# Fitting a nanobody to a DUF1653 protein

The target is a DUF1653 domain-containing protein from Rhodanobacter, possibly a single domain of it.

Target sequence: MQPTAGIYRHYKGQRYRVLGTAHHSETMEPLVVYQALYGDHGLWVRPAAMFSETIELDGEPIARFALEQAEPDPAEPGPTGLASNDPHA

The binder is a 119-residue nanobody, starting as: QLQLVESGGGLVQAGGSLRLSCTASGRVAVNGWFRQGPGKEREFVALIVVSSGSTYYADSVKGRFTISRDNAKNTLYLQMNSLKSEDTAVYYCAAVKSAYKDYGAKAYWGKGTRVTVSS

Predicted structure:
């Protein structure tokens, strides 16, 4: 299940923007691409399952990243953007 | 240590076009462009997922900018058309390998290439 694009709050309080999804080139594991909305506004990637997981805090289940504001999907439709599948890249 | 080298910035008149390039020293999973205008925070412009070729754009550049990648050269491009004065910024190439922690993988960043759009 791919997370909806938008702004999420991490359980530690910081906010992130989900920009899109990827797959690990070798395992095909789905990944989430997101940007920190604090500090250097860095770009991050993590497994979608870990992004979407529930954690336990003080005995209570909470979302690791909770959706605060959905945003329009930034993806643009189109053909595969790569001219070749370079196995060494 | 992944190194990213941008090129292609410069001075261009509004309505004009410019193409940026970024060559990575090693394999990347996600490659993208960010920009920082005068007095602004670094903002997302576009990214491409290497394995699928999927592309994502900020609303402000959709229809005007095109991100692409030449995998054989390990080089990322940004074709910028219909440029506006608001596009004036230092453009940074960013790339991510992979990670699994709360902070995720830290992006590697280039030094940036300056784009100035004159009105």
């Amino acid at each position: 299940m791919q997370p909806t694009a938008g702004i999420y709050r991490h359980y530690k309080g910081q906010r992130y923007r989900v920009l899109g999804t990827a797959h690990h080139s070798e395992t095909m594991e789905p990944l989430v691409v997101y940007q920190a909305l604090y500090g250097d506004h860095g770009l991050w990637v993590r497994p979608a399952a870990m992004f979407s997981e529930t954690i336990e805090l003080d005995g209570e289940p909470i979302a690791r990243f909770a959706l605060e504001q959905a945003e329009p999907d930034p993806a643009e439709p189109g053909p595969t953007g790569l001219a070749s599948n370079d196995p060494h890249a | 240590q992944l190194q990213l080298v941008e090129s292609g910035g410069g001075l261009v008149q509004a309505g004009g076009s410019l193409r940026l390039s970024c060559t990575a020293s090693g394999r990347v999973a996600v490659n993208g462009w960010f920009r920082q205008g005068p007095g602004k925070e670094r903002e997302f412009v576009a990214l491409i997922v290497v394995s699928s070729g999927s592309t994502y754009y900020a609303d402000s550049v959709k229809g005007r900018f095109t991100i692409s990648r030449d995998n054989a050269k390990n080089t990322l491009y940004l074709q910028m058309n219909s440029l506006k004065s608001e596009d004036t910024a230092v453009y940074y190439c960013a790339a991510v390998k992979s990670a699994y922690k709360d902070y995720g993988a830290k992006a590697y960043w280039g030094k940036g290439t300056r784009v100035t759009v004159s009105s």

The target site centres on strands spanning Leu19 to His24, Leu31 to Gln35 and Leu43 to Pro47. Helical Met50 and loops carrying Glu26, Asp40 and Pro74 complete it.

All structures and outcomes here are computed, not measured. Numbering is sequential along each chain, without an antibody scheme, and CDR1, CDR2 and CDR3 are the nanobody's variable loops. Each mutant alters the binder and is compared with the current lead, initially the starting design, which has no reliable predicted pose.

## The binder's loops and their flanks

Problem: What is the predicted binding consequence of p.Arg27Tyr in CDR1, p.Tyr56Thr beside CDR2 and p.Tyr100Gln in CDR3 together?

Solution: Decline. Two aromatic rings go and another replaces a positive charge, but without a dependable pose or separate tests, no single mutation can be blamed.

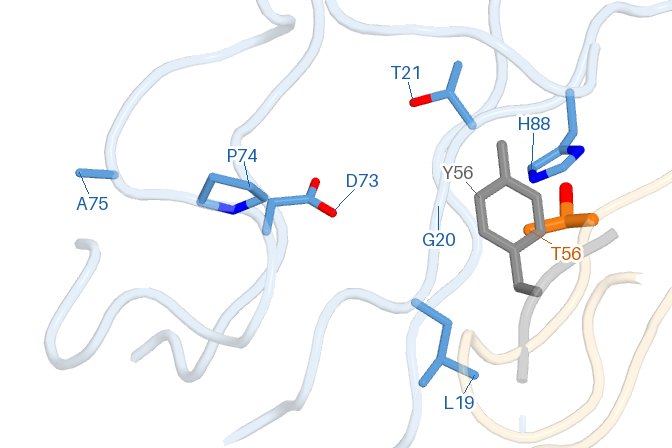
Binder p.Tyr56Thr with target Gly20, Pro74 and Ala75; the old side chain is gray, the new orange and target residues blue. Here and below, any dashes link polar atoms that lie close in one sampled model; the text goes by what most predictions agree on, which may be fewer bonds.

Problem: Does combining p.Arg27His, p.Val49His in CDR2 and p.Ala99Trp in CDR3 improve binding?

Solution: No, a regression is predicted. Each mutation introduces a ring, though where those rings sit on the target is uncertain.

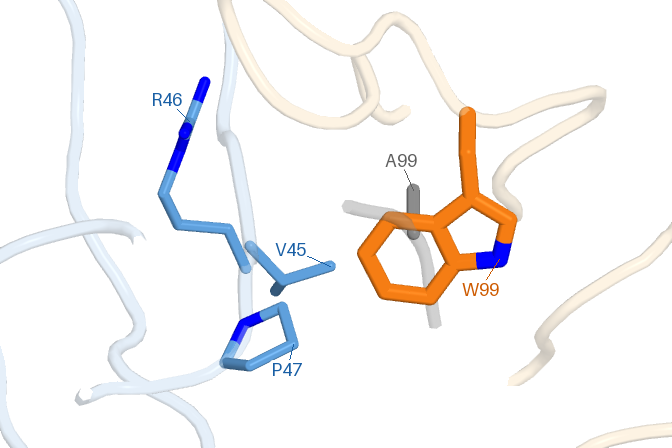
Binder p.Ala99Trp with target Val45, Arg46 and Pro47.

Problem: Is complex formation favoured or disfavoured by p.Val49Tyr?

Solution: Disfavoured, as modelled. Tyrosine may be too bulky to replace compact valine, though no trustworthy contacts confirm this.

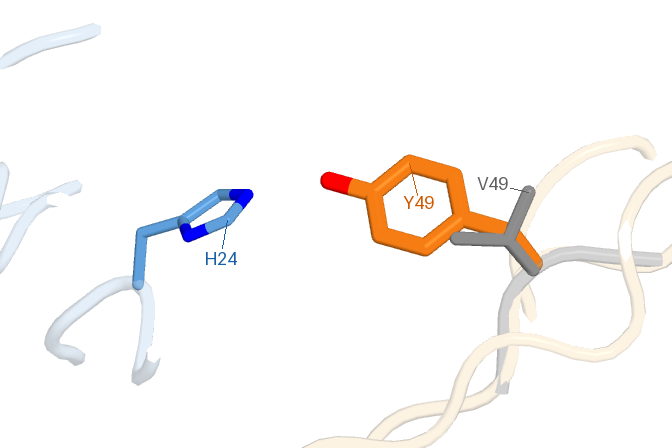
Binder p.Val49Tyr with target His24, the old binder overlaid on the new pose.

Problem: The mutation p.Val49Ile would impair recognition of the target. True?

Solution: Not true; predicted recognition stays about steady. Isoleucine branches next to the backbone like valine, which may explain the tolerance. The current lead keeps valine.

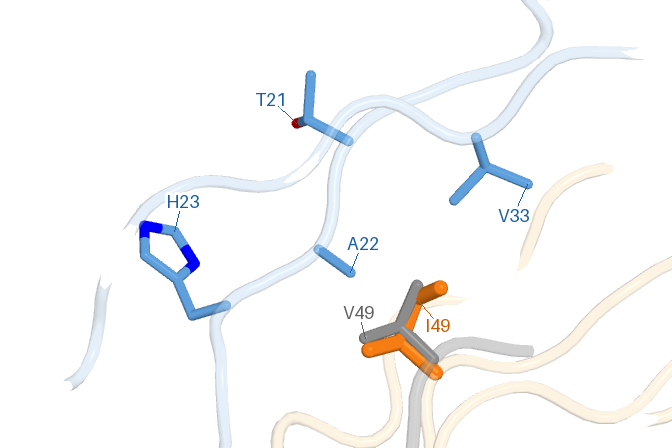
Binder p.Val49Ile with target Ala22 and Val33.

Problem: Would p.Val49Gln, with p.Lys101Met and p.Gly104Leu in CDR3, be a step backward?

Solution: Yes, predicted binding worsens. Position 49 turns polar while CDR3 grows greasier, and these effects cannot be separated.

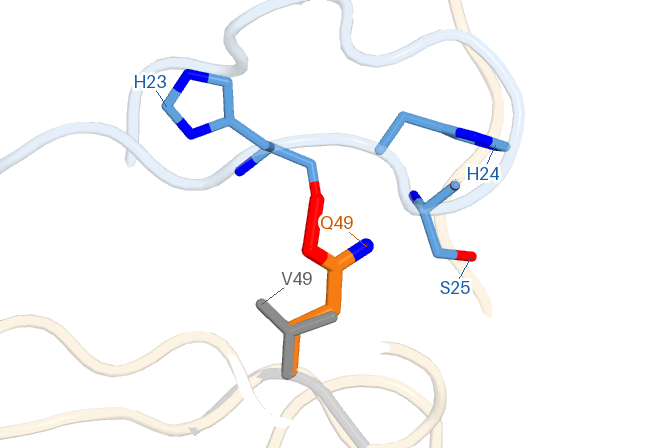
Binder p.Val49Gln with target His23 to Ser25, the old binder overlaid.

Problem: Would p.Lys101Ile make a stronger or weaker candidate?

Solution: Neither; it seems equivalent in prediction. The lysine's charge appears to matter little while the pose remains unresolved.

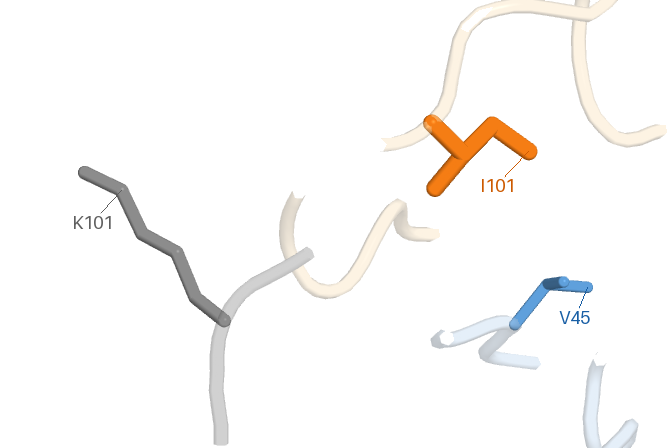
Binder p.Lys101Ile with target Val45, the old binder overlaid.

Problem: What is the expected binding consequence of p.Ala105Leu in CDR3?

Solution: None. The larger hydrophobic side chain makes little difference and leaves the binder's placement uncertain.

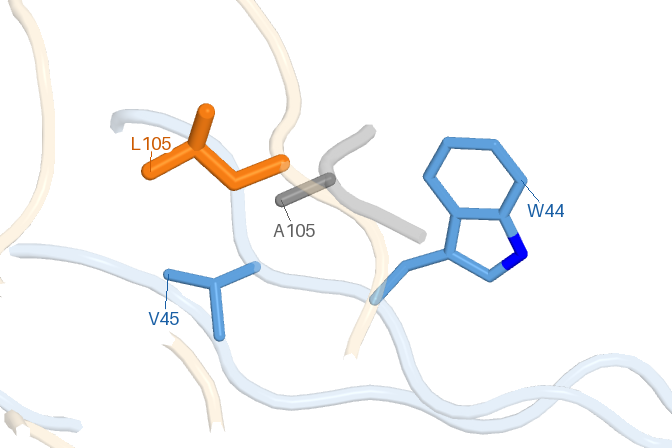
Binder p.Ala105Leu with target Trp44 and Val45.

Problem: Does p.Arg27Gln improve binding?

Solution: No; computed binding is about the same, suggesting that this CDR1 charge is dispensable at this stage.

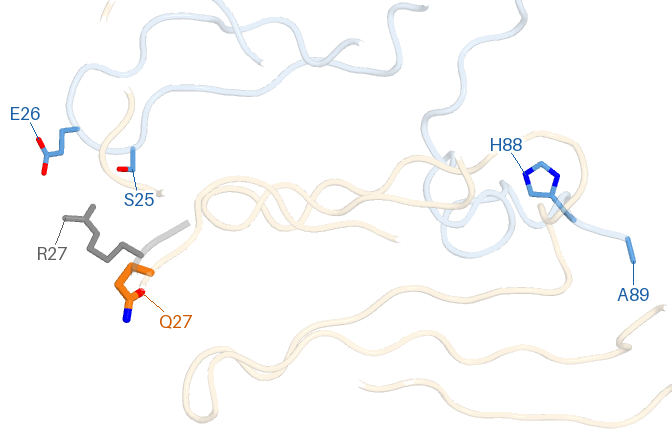
Binder p.Arg27Gln with target Ser25 and Glu26.

Problem: Does p.Ser51Thr in CDR2 favour or disfavour complex formation?

Solution: Neither; predicted formation is essentially unaffected. Threonine keeps the hydroxyl and adds only a methyl group.

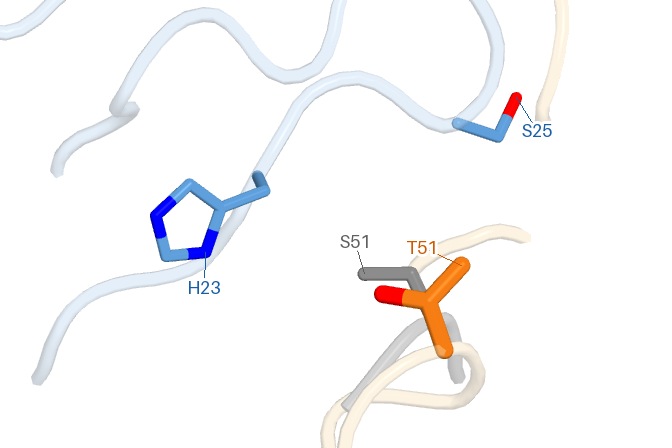
Binder p.Ser51Thr with target His23 and Ser25.

Problem: Just before CDR2, p.Leu47Asp would impair recognition. True?

Solution: True, recognition is predicted to suffer. Aspartate is costly to bury, a possible cause that no reliable pose confirms. The starting design remains the current lead.

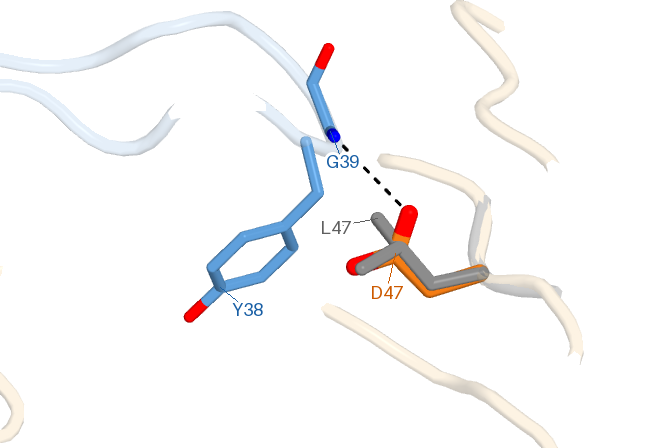
Binder p.Leu47Asp with target Tyr38 and Gly39, the old binder overlaid.

Problem: Would p.Gly104Glu in CDR3 be a step backward?

Solution: No, a predicted step forward. A credible pose emerges, with binder Glu104 lying against target Trp44 and Arg46 and forming a salt bridge to the arginine. A long, flexible side chain plausibly supplies packing that glycine cannot, so charge need not be the explanation. This mutant becomes the current lead.

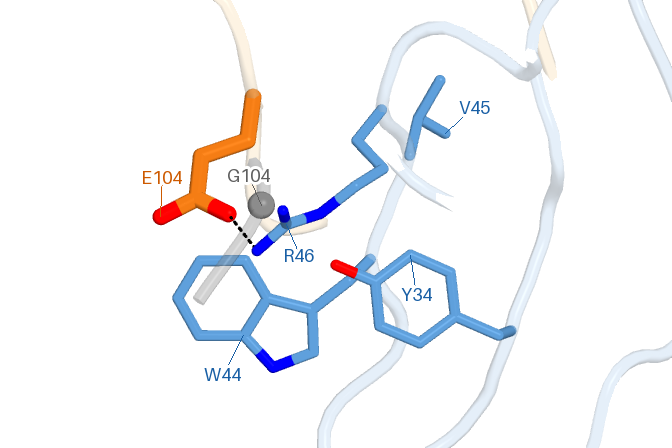
Binder p.Gly104Glu with target Trp44 and Arg46.

## Across the target's strands

Problem: Would p.Ser52Thr in CDR2, p.Tyr56Gln and p.Tyr103Ala in CDR3 make a stronger or weaker candidate?

Solution: Weaker, the prediction suggests, and the pose becomes uncertain again. Binder Ser52 has no lasting contact to lose, but Tyr56 rests on target Gly20, Pro74 and Ala75 and hydrogen-bonds to the Thr21 backbone, while binder Tyr103 covers target Met50. Losing either ring could be responsible.

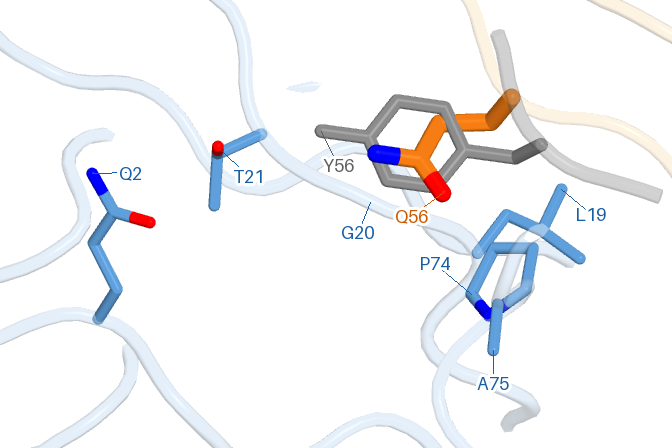
Binder p.Tyr56Gln with target Gly20, Thr21, Pro74 and Ala75.

Problem: In brief, what is the predicted binding consequence of p.Ala29Leu in CDR1?

Solution: Large improvement. Alanine makes no steady contact, and leucine only grazes target His23, Ser25 and Leu31. Elsewhere, binder Leu47 moves from target Leu19 to Val33, binder Tyr100 gains target Val45, and binder Glu41 loses its hydrogen bond to target His41. The benefit may therefore be indirect, through better seating on the hydrophobic strands. Leu29 joins the current lead.

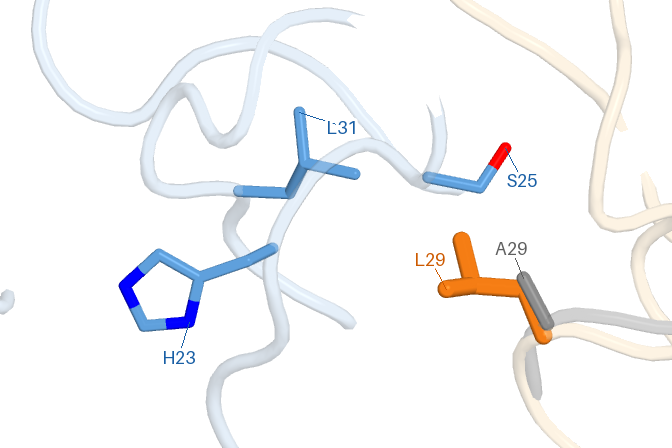
Binder p.Ala29Leu with target His23, Ser25 and Leu31.

Problem: Do p.Gly53Thr in CDR2, p.Tyr100Leu and p.Tyr103Trp together improve binding?

Solution: No; modelled binding is neither better nor worse. Binder Thr53 brushes target Gly81 as well as Thr80. Binder Leu100 keeps tyrosine's contacts with target His24 and Val45, and binder Trp103 keeps target Met50 while adding Arg46. Other large hydrophobic residues apparently can replace these tyrosines, but none is carried forward.

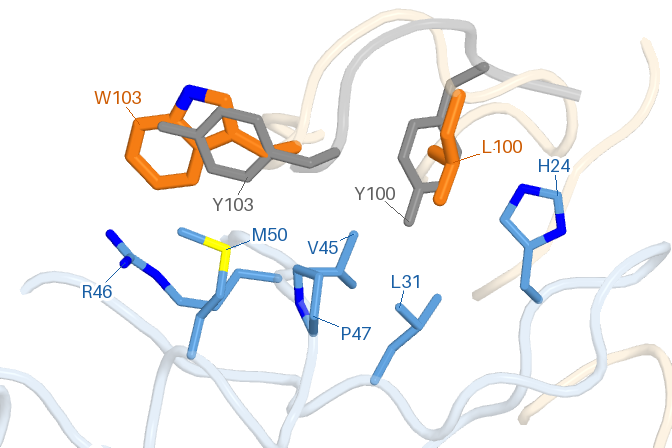
Binder p.Tyr103Trp and p.Tyr100Leu with target His24, Val45, Arg46 and Met50.

## The site's centre and bordering loops

Problem: Is complex formation favoured or disfavoured by p.Tyr56Leu?

Solution: Strongly disfavoured, as computed. Leucine meets target Leu19 instead of Gly20, Pro74 and Ala75, and the pose shifts. Binder Thr55, Tyr57 and Lys62 lose their respective hydrogen bonds to the backbone of target Glu76, Pro74 and Asp73. A flat ring suits glycine and proline surfaces and probably keeps this target loop aligned, consistent with the earlier mutants bearing threonine or glutamine here.

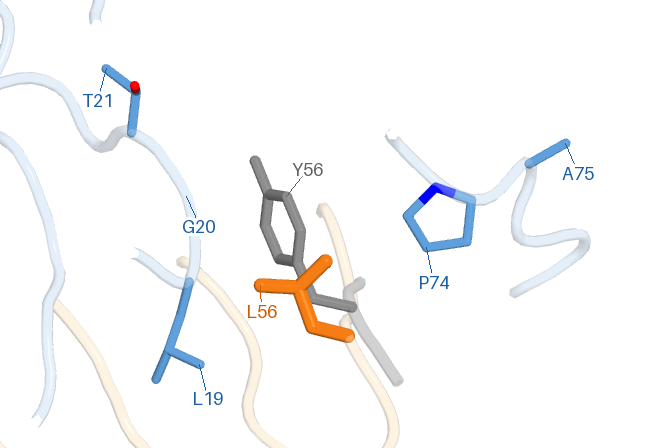
Binder p.Tyr56Leu with target Leu19, Gly20, Pro74 and Ala75.

Problem: In CDR3, p.Lys106Ser would impair recognition. True?

Solution: True, predicted recognition is impaired. Serine still touches target Trp44 but, being short and neutral, cannot replace lysine's salt bridge to target Asp40, the likely cause. Binder Lys62 also loses its hydrogen bond to target Asp73. The current lead keeps Lys106.

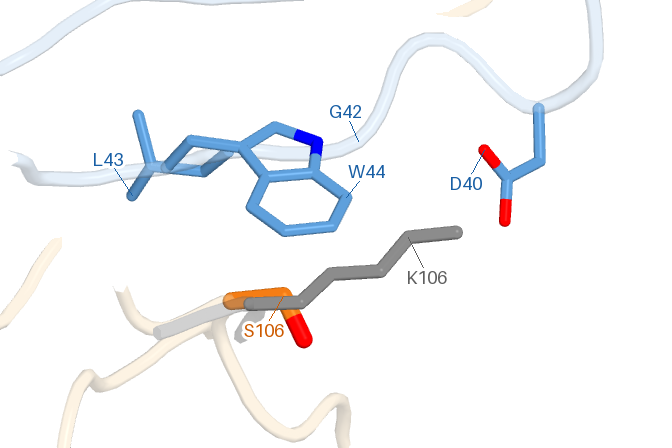
Binder p.Lys106Ser with target Asp40 and Trp44.

Problem: Would p.Val49Leu make a stronger or weaker candidate?

Solution: Far weaker, by prediction. Both residues contact target Ala22, but the binder shifts. Its Leu47 leaves target Val33 for Leu19, which its Tyr56 also meets. Binder Arg42 and Thr55 lose hydrogen bonds to target Gln35 and Glu76, although binder Glu41 regains one to target His41. Since isoleucine is tolerated in the starting design, leucine's more distant branch point may matter more than its size.

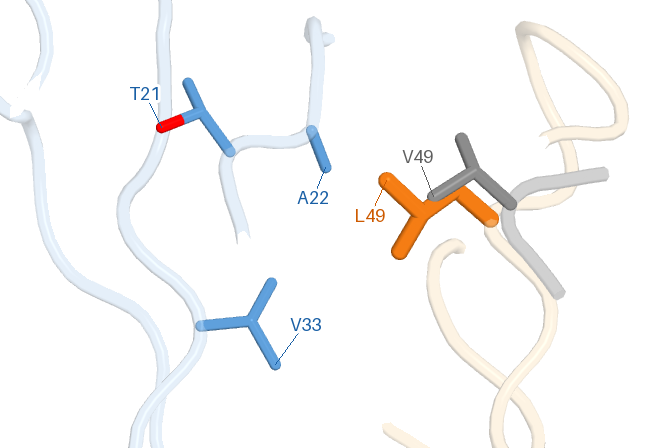
Binder p.Val49Leu with target Thr21, Ala22 and Val33.

## CDR3 along the Trp44 strand

Problem: What is the predicted binding consequence of p.Ala99Thr, p.Glu104Met and p.Ala105Gly together?

Solution: Improvement. Binder Thr99 settles against target Glu26, where alanine only skims Ser25 and Glu26. Binder Met104 gives up the salt bridge yet still lies against target Trp44 and Arg46, suggesting that packing suffices there. Binder Gly105 preserves the backbone hydrogen bond to target Val45, while binder Val30 loses contact with target Val33. No mutation can be credited alone, and all three enter the current lead.

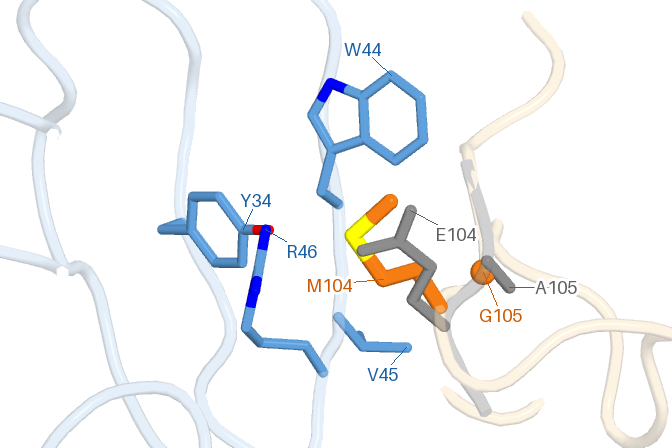
Binder p.Glu104Met and p.Ala105Gly with target Trp44, Val45 and Arg46.

Problem: Does p.Ala107Ser improve binding?

Solution: No, a large regression is predicted. Serine retains alanine's packing and backbone pairing with target Leu43 and adds a hydrogen bond to that backbone. Binder Leu29, Val96 and Tyr103 even gain contacts with target Ala22, Leu43 and Pro47, respectively. However, binder Phe34 leaves target Leu19, binder Arg42 loses its bond to target Gln35, and binder Lys106 loses its salt bridge to target Asp40. Accommodating the hydroxyl may disturb more valuable interactions than it creates.

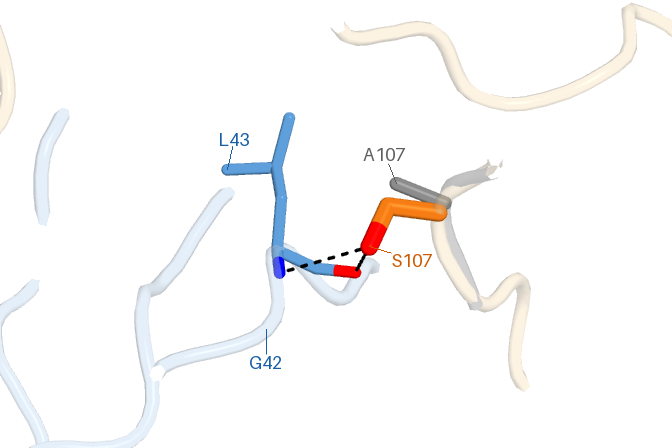
Binder p.Ala107Ser with target Gly42 and Leu43.

## The whole interface

The best design carries p.Ala29Leu, p.Ala99Thr, p.Gly104Met and p.Ala105Gly relative to the start. Its predicted binding is far better, and its interface is modelled with confidence.

Its sequence: QLQLVESGGGLVQAGGSLRLSCTASGRVLVNGWFRQGPGKEREFVALIVVSSGSTYYADSVKGRFTISRDNAKNTLYLQMNSLKSEDTAVYYCAAVKSTYKDYMGKAYWGKGTRVTVSS

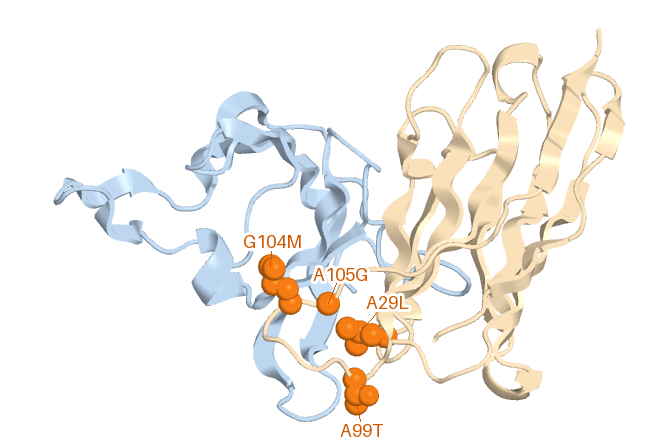
The final complex, with the target pale blue, the binder pale orange and side chains differing from the start as orange spheres.

The predictions favour a binder that pairs backbone to backbone in two places: its residues 105 and 107 with target Val45 and Leu43, and its Thr55 and Tyr57 with target Glu76 and Pro74. Between these, binder Phe34, Phe44, Leu47 and Val49 cover the hydrophobic patch of target Leu19, Ala22, Val33 and Leu43.

Among binder side chains, they favour leucine at 29, valine at 49, tyrosine at 56 and large hydrophobic residues at 100 and 103. Position 104 suits a long, flexible chain against target Trp44 and Arg46, best as methionine alongside binder Thr99 and Gly105. Position 106 suits a positive charge facing target Asp40, and 107 a small nonpolar residue.

They disfavour aspartate at 47, leucine or tyrosine at 49, removing the ring at 56, and serine at 106 or 107, even where a new hydrogen bond results.